# Side-chain swaps in a nanobody against a RelE/ParE family toxin

Target, a bacterial type II toxin-antitoxin system RelE/ParE family toxin: MSLPVRTTRESDEQIRQIDDWWRTNRPTAPDLFLHELTTAFEIIGDAPYIGRAYRRSPIPATRRFLLAACRYHVYYVPQTSDVIVLAVWHARRGAGPPLRVS

Starting binder, a 114-residue nanobody (VHH): QVQLVESGGGLVQVGGSLRLSCVVSGSVSFPALMGWYRQAPGKRREMVADIRVFGNINYAGSVKGRFTISRDNAKKTSYLQMNNVKPEDTGVYYCRLLAAKSYWGQGTQVTVSS

Folding the sequences together gives this model.
Amino acid sequence: MSLPVRTTRESDEQIRQIDDWWRTNRPTAPDLFLHELTTAFEIIGDAPYIGRAYRRSPIPATRRFLLAACRYHVYYVPQTSDVIVLAVWHARRGAGPPLRVS
Amino acid sequence: QVQLVESGGGLVQVGGSLRLSCVVSGSVSFPALMGWYRQAPGKRREMVADIRVFGNINYAGSVKGRFTISRDNAKKTSYLQMNNVKPEDTGVYYCRLLAAKSYWGQGTQVTVSS
């Protein structure tokens, strides 16, 4: 049984910005980011604990899943009836995403 | 089991209008992109317009201001409104849905006559 995957206002905006950047700066594979993201959401919905625990988050149970080709992480929290995507953030951006409680 | 079916193609006079529809059947858990592409004889298939997840819309430069893409999520349908058509708009128009897989329709012919 697959859990629905939901996004937040913040992760929506991050996804939009990354997709816009990818289309502009990777024109030979302009849809790669969205393709990996949709695949990741399907995987996370099917297996919510597949990502690595991310202990730097102020939000308990935060996990991190790598989009291997485009090199972004999906930060998310499995819940009883769904999965909440908190952020999408480049893997090599050292500070990590600005995660918040609320 | 996902299928895309285009309709609304046909013959249209230069300067006229035509509305294409694409109905999605089957279940898709996260549709990241819904779009329209076209292919003229002897040319590569090119993007015409798409709607990205969260509503971003992109148009090819050659159709901007003349074509409008929209969707009706309840009917699982994408629309391409073609206004002020030109001879170079002639071709086969394909609907695309990008999710975990990329899905394509069979195409609908649009012919612009003078």

The site is largely helical and runs from target D12 to E42. It mixes nonpolar side chains (I15, L34, F41) with acids (D12, D19, D31, E42) and arginines (R16, R23). Residues are numbered sequentially along each chain, not by an antibody scheme.

At the start, the binder's CDR1 lies against target L34, T38 and F41. CDR2 covers target D12 through R23 and reaches D31 and L34, while CDR3 meets target D31, L34, H35, T38 and E42.

All structures and binding outcomes here are computed, not measured. Each candidate is made from the incumbent, the best design so far, and compared with it. Swaps are always in the binder.

## L33R + R52S

The predicted outcome for L33R + R52S is a large loss of affinity. Binder R52 in CDR2 forms salt bridges with target D19 and D31 and lies against R23 and L34, whereas L33 in CDR1 only grazes D31. Serine is too short and lacks the charge to keep those bridges, a plausible cause. However, the candidate has no reliable pose, and the two swaps cannot be separated.

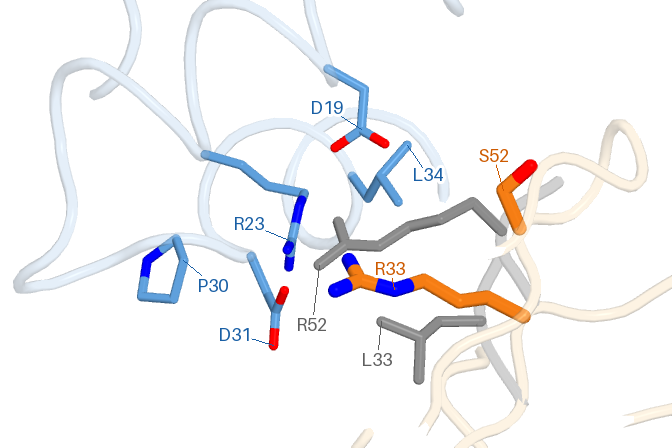
L33R + R52S overlaid on the incumbent's pose near target D19, R23, D31 and L34, with old side chains gray, new ones orange and target residues blue. In every panel, a dashed line is a polar contact in that particular model; only those that persist from model to model count as bonds in the text.

## F30N + V53I

For F30N + V53I, the call is much better predicted binding. In CDR1, binder F30 rests on target T38 and F41. N30 keeps the F41 contact and makes a backbone hydrogen bond with T38, while binder A99 loses its own bond to that residue. In CDR2, V53 hardly reaches target I15 and L34, but I53, one carbon larger, settles against L34.

Less bulk at 30 and fuller nonpolar packing at 53 may both help, though neither is tested alone. Both swaps carry forward into the new incumbent.

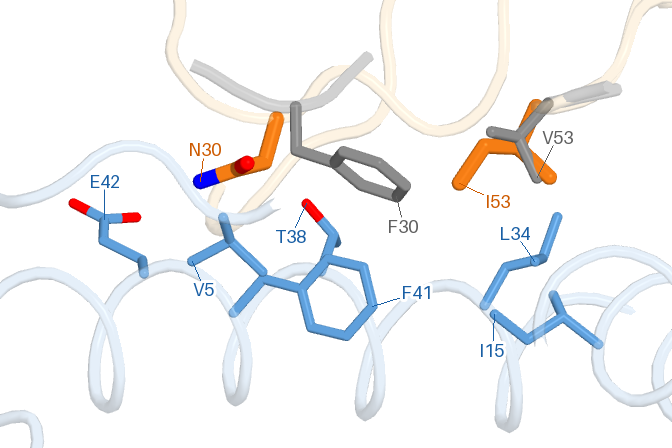
F30N + V53I with target I15, L34, T38 and F41.

## N56V

N56V earns a verdict of a gain in predicted affinity. In the incumbent, binder N56 of CDR2 only brushes target D19 and D20. V56 packs against target R16, and binder I53 picks up I15, although R52 loses its packing against D19.

Arginine has a hydrocarbon stem beneath its charged tip, so valine probably trades an underused polar group for useful nonpolar contact. This candidate becomes the incumbent, carrying F30N + V53I + N56V.

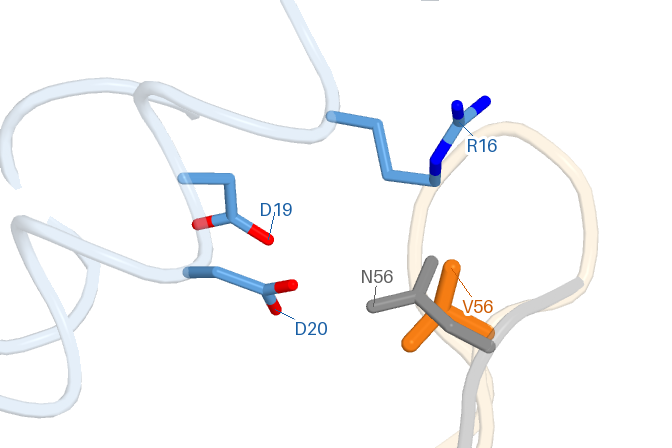
N56V with target R16, D19 and D20.

## A32G

A32G appears to impair modelled binding severely. The methyl group of binder A32 in CDR1 sits against target L34 and T38, which glycine scarcely reaches. The hydrogen bonds from binder N30 to target T38 and from binder R52 to the target P30 backbone disappear, while binder A99 regains its bond to T38. Removing the methyl likely leaves a gap and loosens the loop.

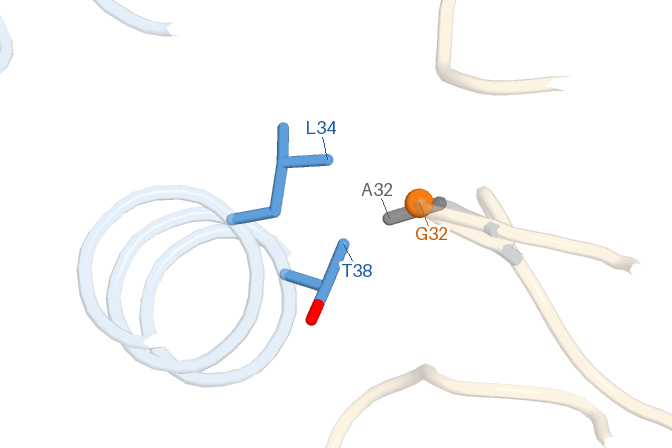
A32G with target L34 and T38.

## A100V

A100V is predicted to bring a large drop in affinity. At this CDR3 position, both alanine and valine make a backbone hydrogen bond with target H35 and touch E42. The differences lie in CDR1, where binder N30 loses target T38 and F41, and A32 loses T38. The branched side chain may shift how the nanobody sits, at the expense of another loop.

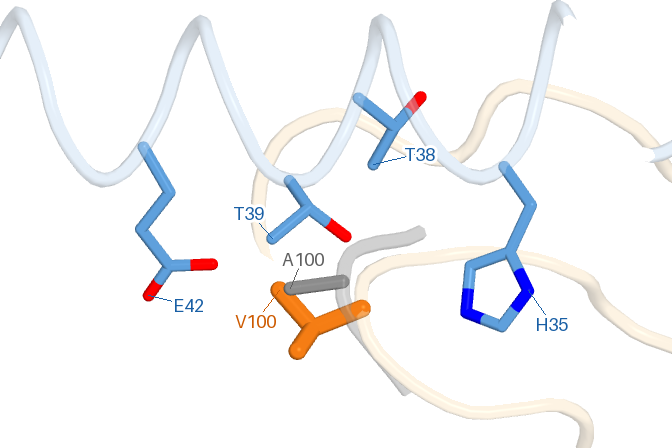
A100V with target H35, T38, T39 and E42.

## L33Y

The computed call on L33Y is much worse. Binder L33 has only a marginal contact with target D31, and the tyrosine candidate yields no dependable pose. So little contact does not explain so large an effect. One possibility is that leucine supports the binder's own loops in a way that a rigid ring cannot.

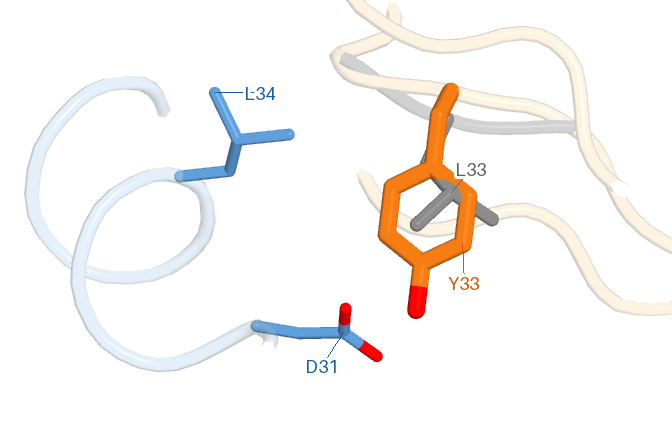
L33Y overlaid on the incumbent's pose, with target D31 and L34.

## F54K

For F54K, the verdict is a steep loss of predicted affinity. Binder F54 in CDR2 lies across target D12 and I15, and the lysine version cannot be placed with confidence. Although lysine could in principle pair with D12, a flexible charged chain is probably a poor substitute for a flat ring covering I15.

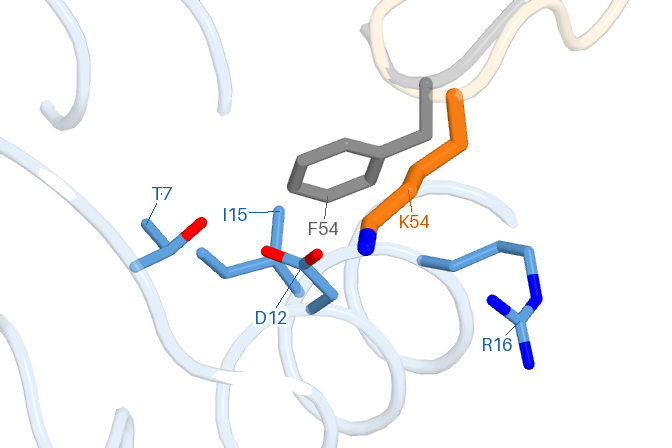
F54K overlaid on the incumbent's pose, with target T7, D12, I15 and R16.

## R96K

R96K appears to weaken predicted binding greatly. Binder R96 in CDR3 forms a salt bridge with target D31, and lysine keeps it. Around it, binder L98 gains contact with target D31 and L34, and A99 bonds to T38, but the hydrogen bonds from binder N30 to target T38 and from binder R52 to target P30 are lost.

Charge alone is evidently not enough. Arginine's longer reach and broad tip may hold a spacing that suits the other loops.

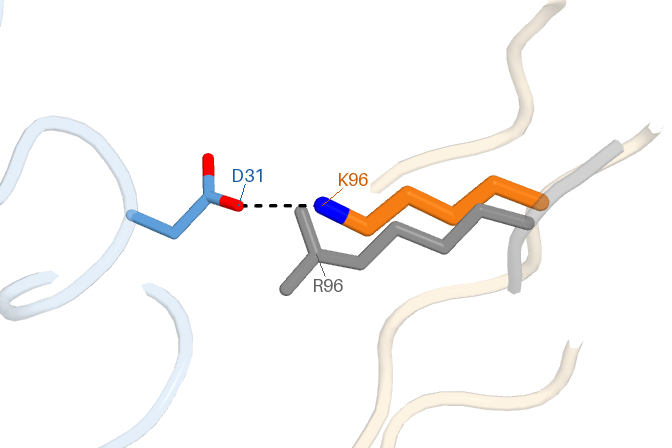
R96K with target D31.

## N30Y + N58D

The expected result of N30Y + N58D is a large loss of affinity. Binder Y30 rests on target T38 and F41, much as the original phenylalanine does, without the backbone hydrogen bond of N30. In CDR2, N58 touches and hydrogen-bonds to target R23, and D58 turns this into a salt bridge. Binder A32 loses target T38 and R52 loses P30, while A99 bonds to T38.

The new charge pair does not rescue the candidate. A ring at 30 may unsettle CDR1, but either swap could be responsible.

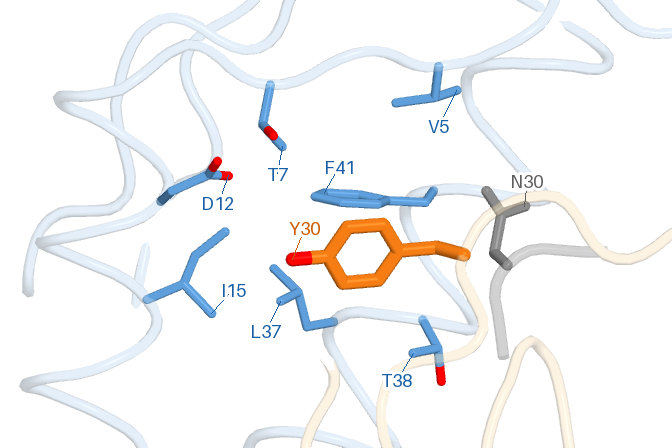
N30Y with target I15, L37, T38 and F41.

## L98F

L98F draws a call of far worse modelled binding. Binder L98 in CDR3 leans on target H35, and with phenylalanine no trustworthy pose emerges. A ring can stack on histidine, but this one may be too wide or rigid for the space beside the helix.

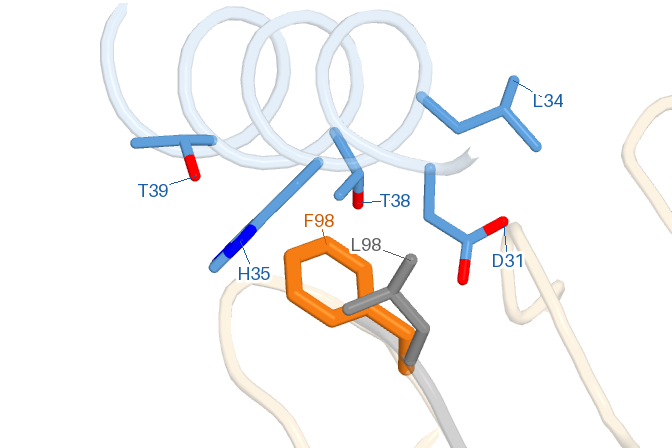
L98F overlaid on the incumbent's pose, with target D31, L34, H35 and T38.

## R52K

The verdict on R52K is a major predicted loss. Binder R52 bridges target D19 and D31, hydrogen-bonds to the P30 backbone, and lies against L34 and the like-charged R23. Lysine retains the charge, yet gives no reliable pose. Arginine's guanidinium group can donate hydrogen bonds across a wide span, and a single amine probably cannot serve all these partners.

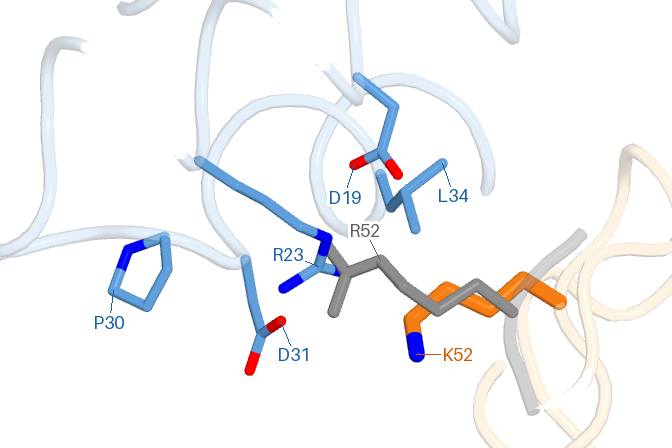
R52K with target D19, R23, P30, D31 and L34.

## N30T + R52Y

N30T + R52Y appears to damage computed binding badly. The swaps replace binder N30, which meets target T38 and F41, and binder R52, which links target D19 and D31. The resulting pose is too uncertain to read. Tyrosine cannot form salt bridges, and since even lysine fares poorly at 52, this swap may suffice to explain the result. The effect of threonine at 30 remains unknown.

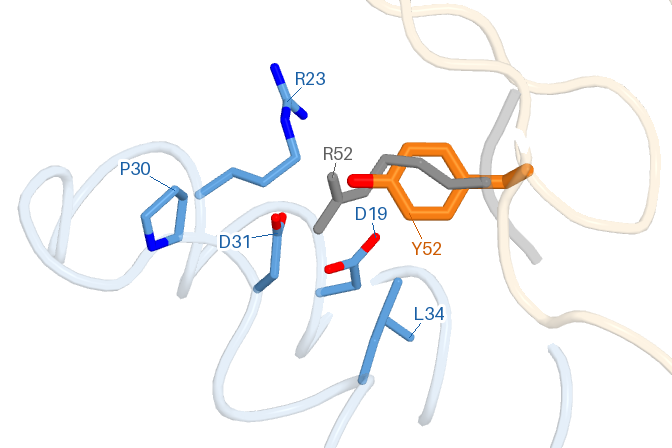
R52Y overlaid on the incumbent's pose, with target D19, R23, P30, D31 and L34.

## F54N

F54N has a predicted outcome of sharply lower affinity. The binder ring that covers target D12 and I15 becomes a small polar amide, and the candidate finds no convincing pose. As with lysine, the likely problem is the loss of a broad nonpolar face against I15.

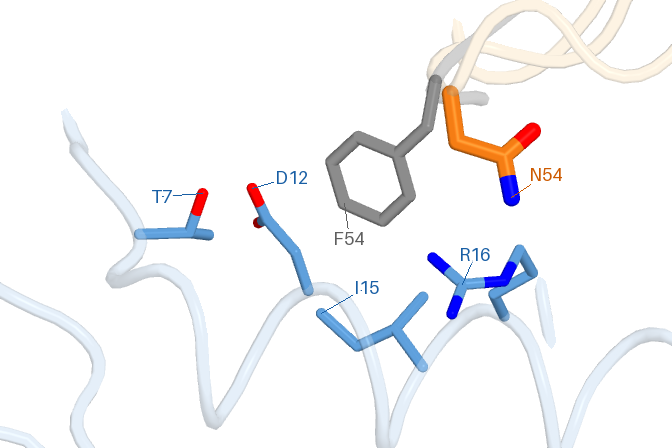
F54N overlaid on the incumbent's pose, with target T7, D12, I15 and R16.

## I53R + F54W

For I53R + F54W, the modelled call is much worse. In the incumbent, binder I53 contacts target I15 and L34, and F54 contacts D12 and I15. The candidate cannot be positioned reliably. Arginine brings charge to a nonpolar patch and tryptophan adds bulk next door, so either could disturb the fit. This pair cannot show whether tryptophan alone is tolerated.

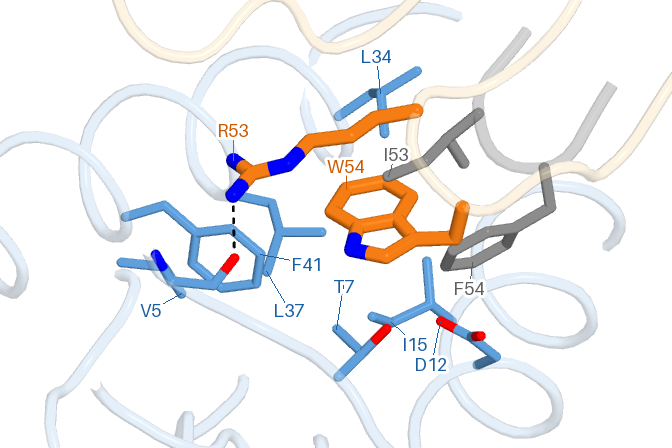
I53R + F54W with target D12, I15, L34 and F41.

## F54M + A100Y

F54M + A100Y receives a verdict of heavy loss in predicted affinity. Binder M54 keeps the phenylalanine's contacts with target D12 and I15 and adds R16. Binder Y100 keeps the backbone bond to target H35 but leaves E42. In CDR1, N30 loses target T38 and F41, and A32 loses T38.

The same CDR1 contacts vanish with A100V, which points to bulk at 100 as a cause, without clearing methionine.

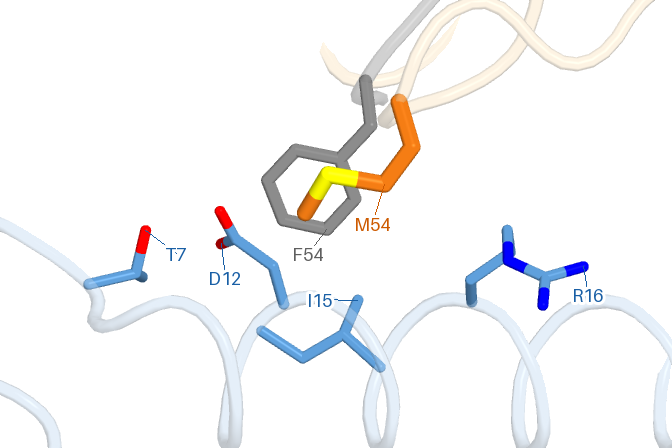
F54M with target T7, D12, I15 and R16.

## R52K + N58F

R52K + N58F appears to cut predicted binding sharply. Lysine again replaces the binder arginine spanning target D19 and D31, and phenylalanine removes the amide that hydrogen-bonds to target R23. No credible pose results. R52K does this by itself, so little can be learned about a ring at 58.

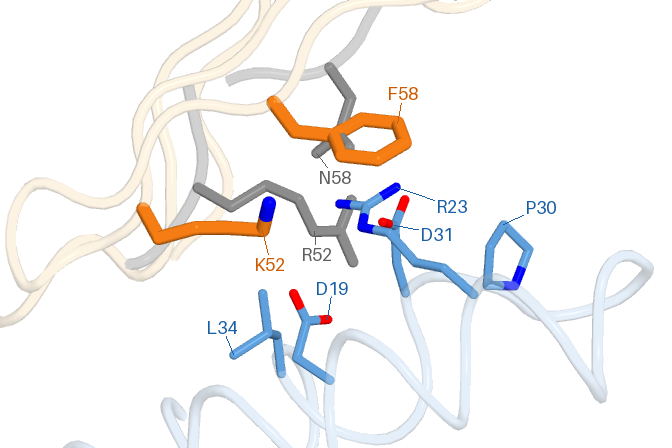
R52K + N58F with target D19, R23, P30, D31 and L34.

## A32P

The prediction for A32P is a large fall in affinity. Binder A32 fits against target L34 and T38, while the proline candidate has no well-defined pose. Proline restricts the backbone and removes its amide hydrogen, which may distort CDR1. Together with the glycine result, this suggests a need for both a small side chain and ordinary backbone geometry.

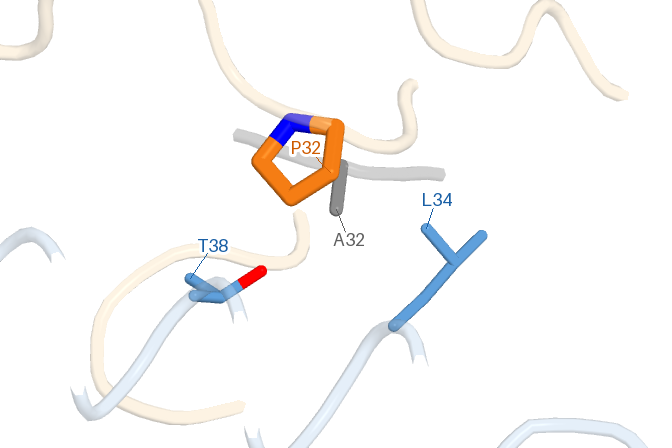
A32P with target L34 and T38.

## L33F

The call for L33F is far poorer predicted binding. Binder F33 presses on target D31, which leucine only skims, and no other contact changes. The contacts alone do not explain the loss. A ring may crowd the aspartate that binder R52 and R96 share, or disturb the binder's own packing, and either idea also fits tyrosine.

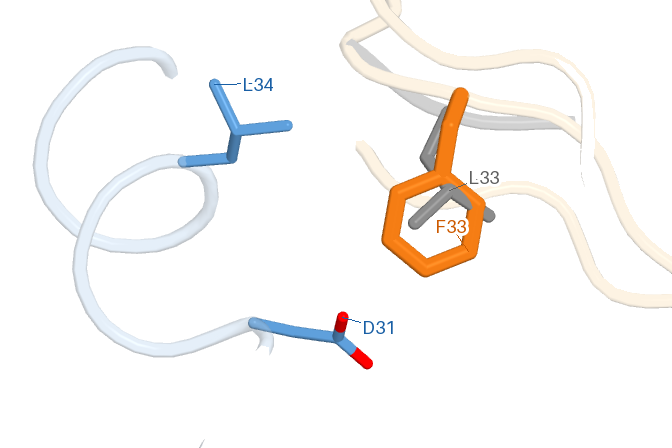
L33F with target D31 and L34.

## I53R

On its own, I53R gets a verdict of a large predicted loss. Binder I53 fits against target I15 and L34, whereas R53 makes only glancing contact with T7, D12, I15 and F41. A long charged chain seems unable to fill this nonpolar spot, which could also account for I53R + F54W.

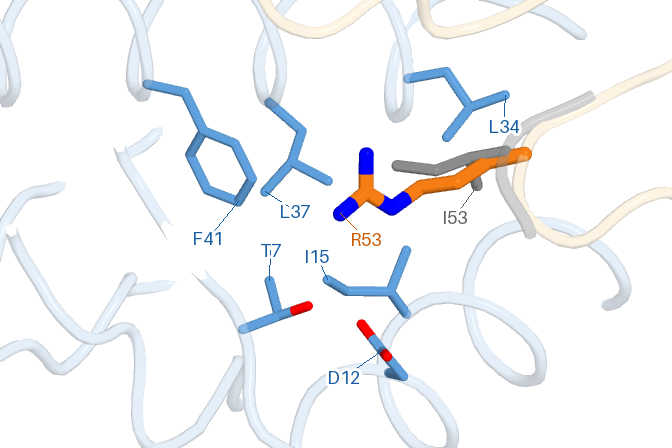
I53R with target T7, D12, I15, L34 and F41.

## The final design

The best design overall carries F30N + V53I + N56V. It has a confidently modelled interface and is predicted to bind far better than the starting nanobody.

Final sequence: QVQLVESGGGLVQVGGSLRLSCVVSGSVSNPALMGWYRQAPGKRREMVADIRIFGVINYAGSVKGRFTISRDNAKKTSYLQMNNVKPEDTGVYYCRLLAAKSYWGQGTQVTVSS

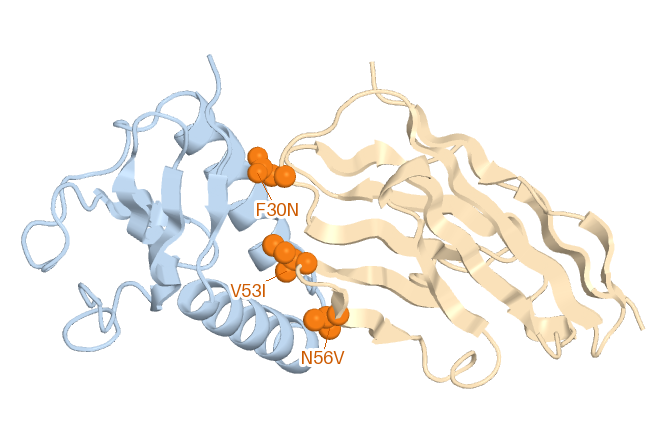
The whole final complex, with the target pale blue, the binder pale orange and side chains that differ from the start as orange spheres.

## What this target wants from a binder

The predictions favor arginine at binder 52, spanning target D19 and D31, and at binder 96, also meeting D31. Lysine substitutes at neither.

They favor well-fitted nonpolar side chains nearby: binder I53 against target I15 and L34, F54 across D12 and I15, V56 along R16, and L98 on H35. Binder N58 supplies a hydrogen bond to target R23, though its alternatives are tested only in pairs.

Around target T38, F41 and E42, compact residues are favored, with alanine at binder 32 and 100 and asparagine at 30. The support for N30 is shared with I53.

The predictions argue against charge at 53, lysine or asparagine at 54, aromatic rings at 33 or 98, glycine or proline at 32, and extra bulk at 100. A swap that keeps or adds a local contact can still lower predicted affinity, often alongside lost CDR1 contacts with target T38, so it is best judged across the whole interface.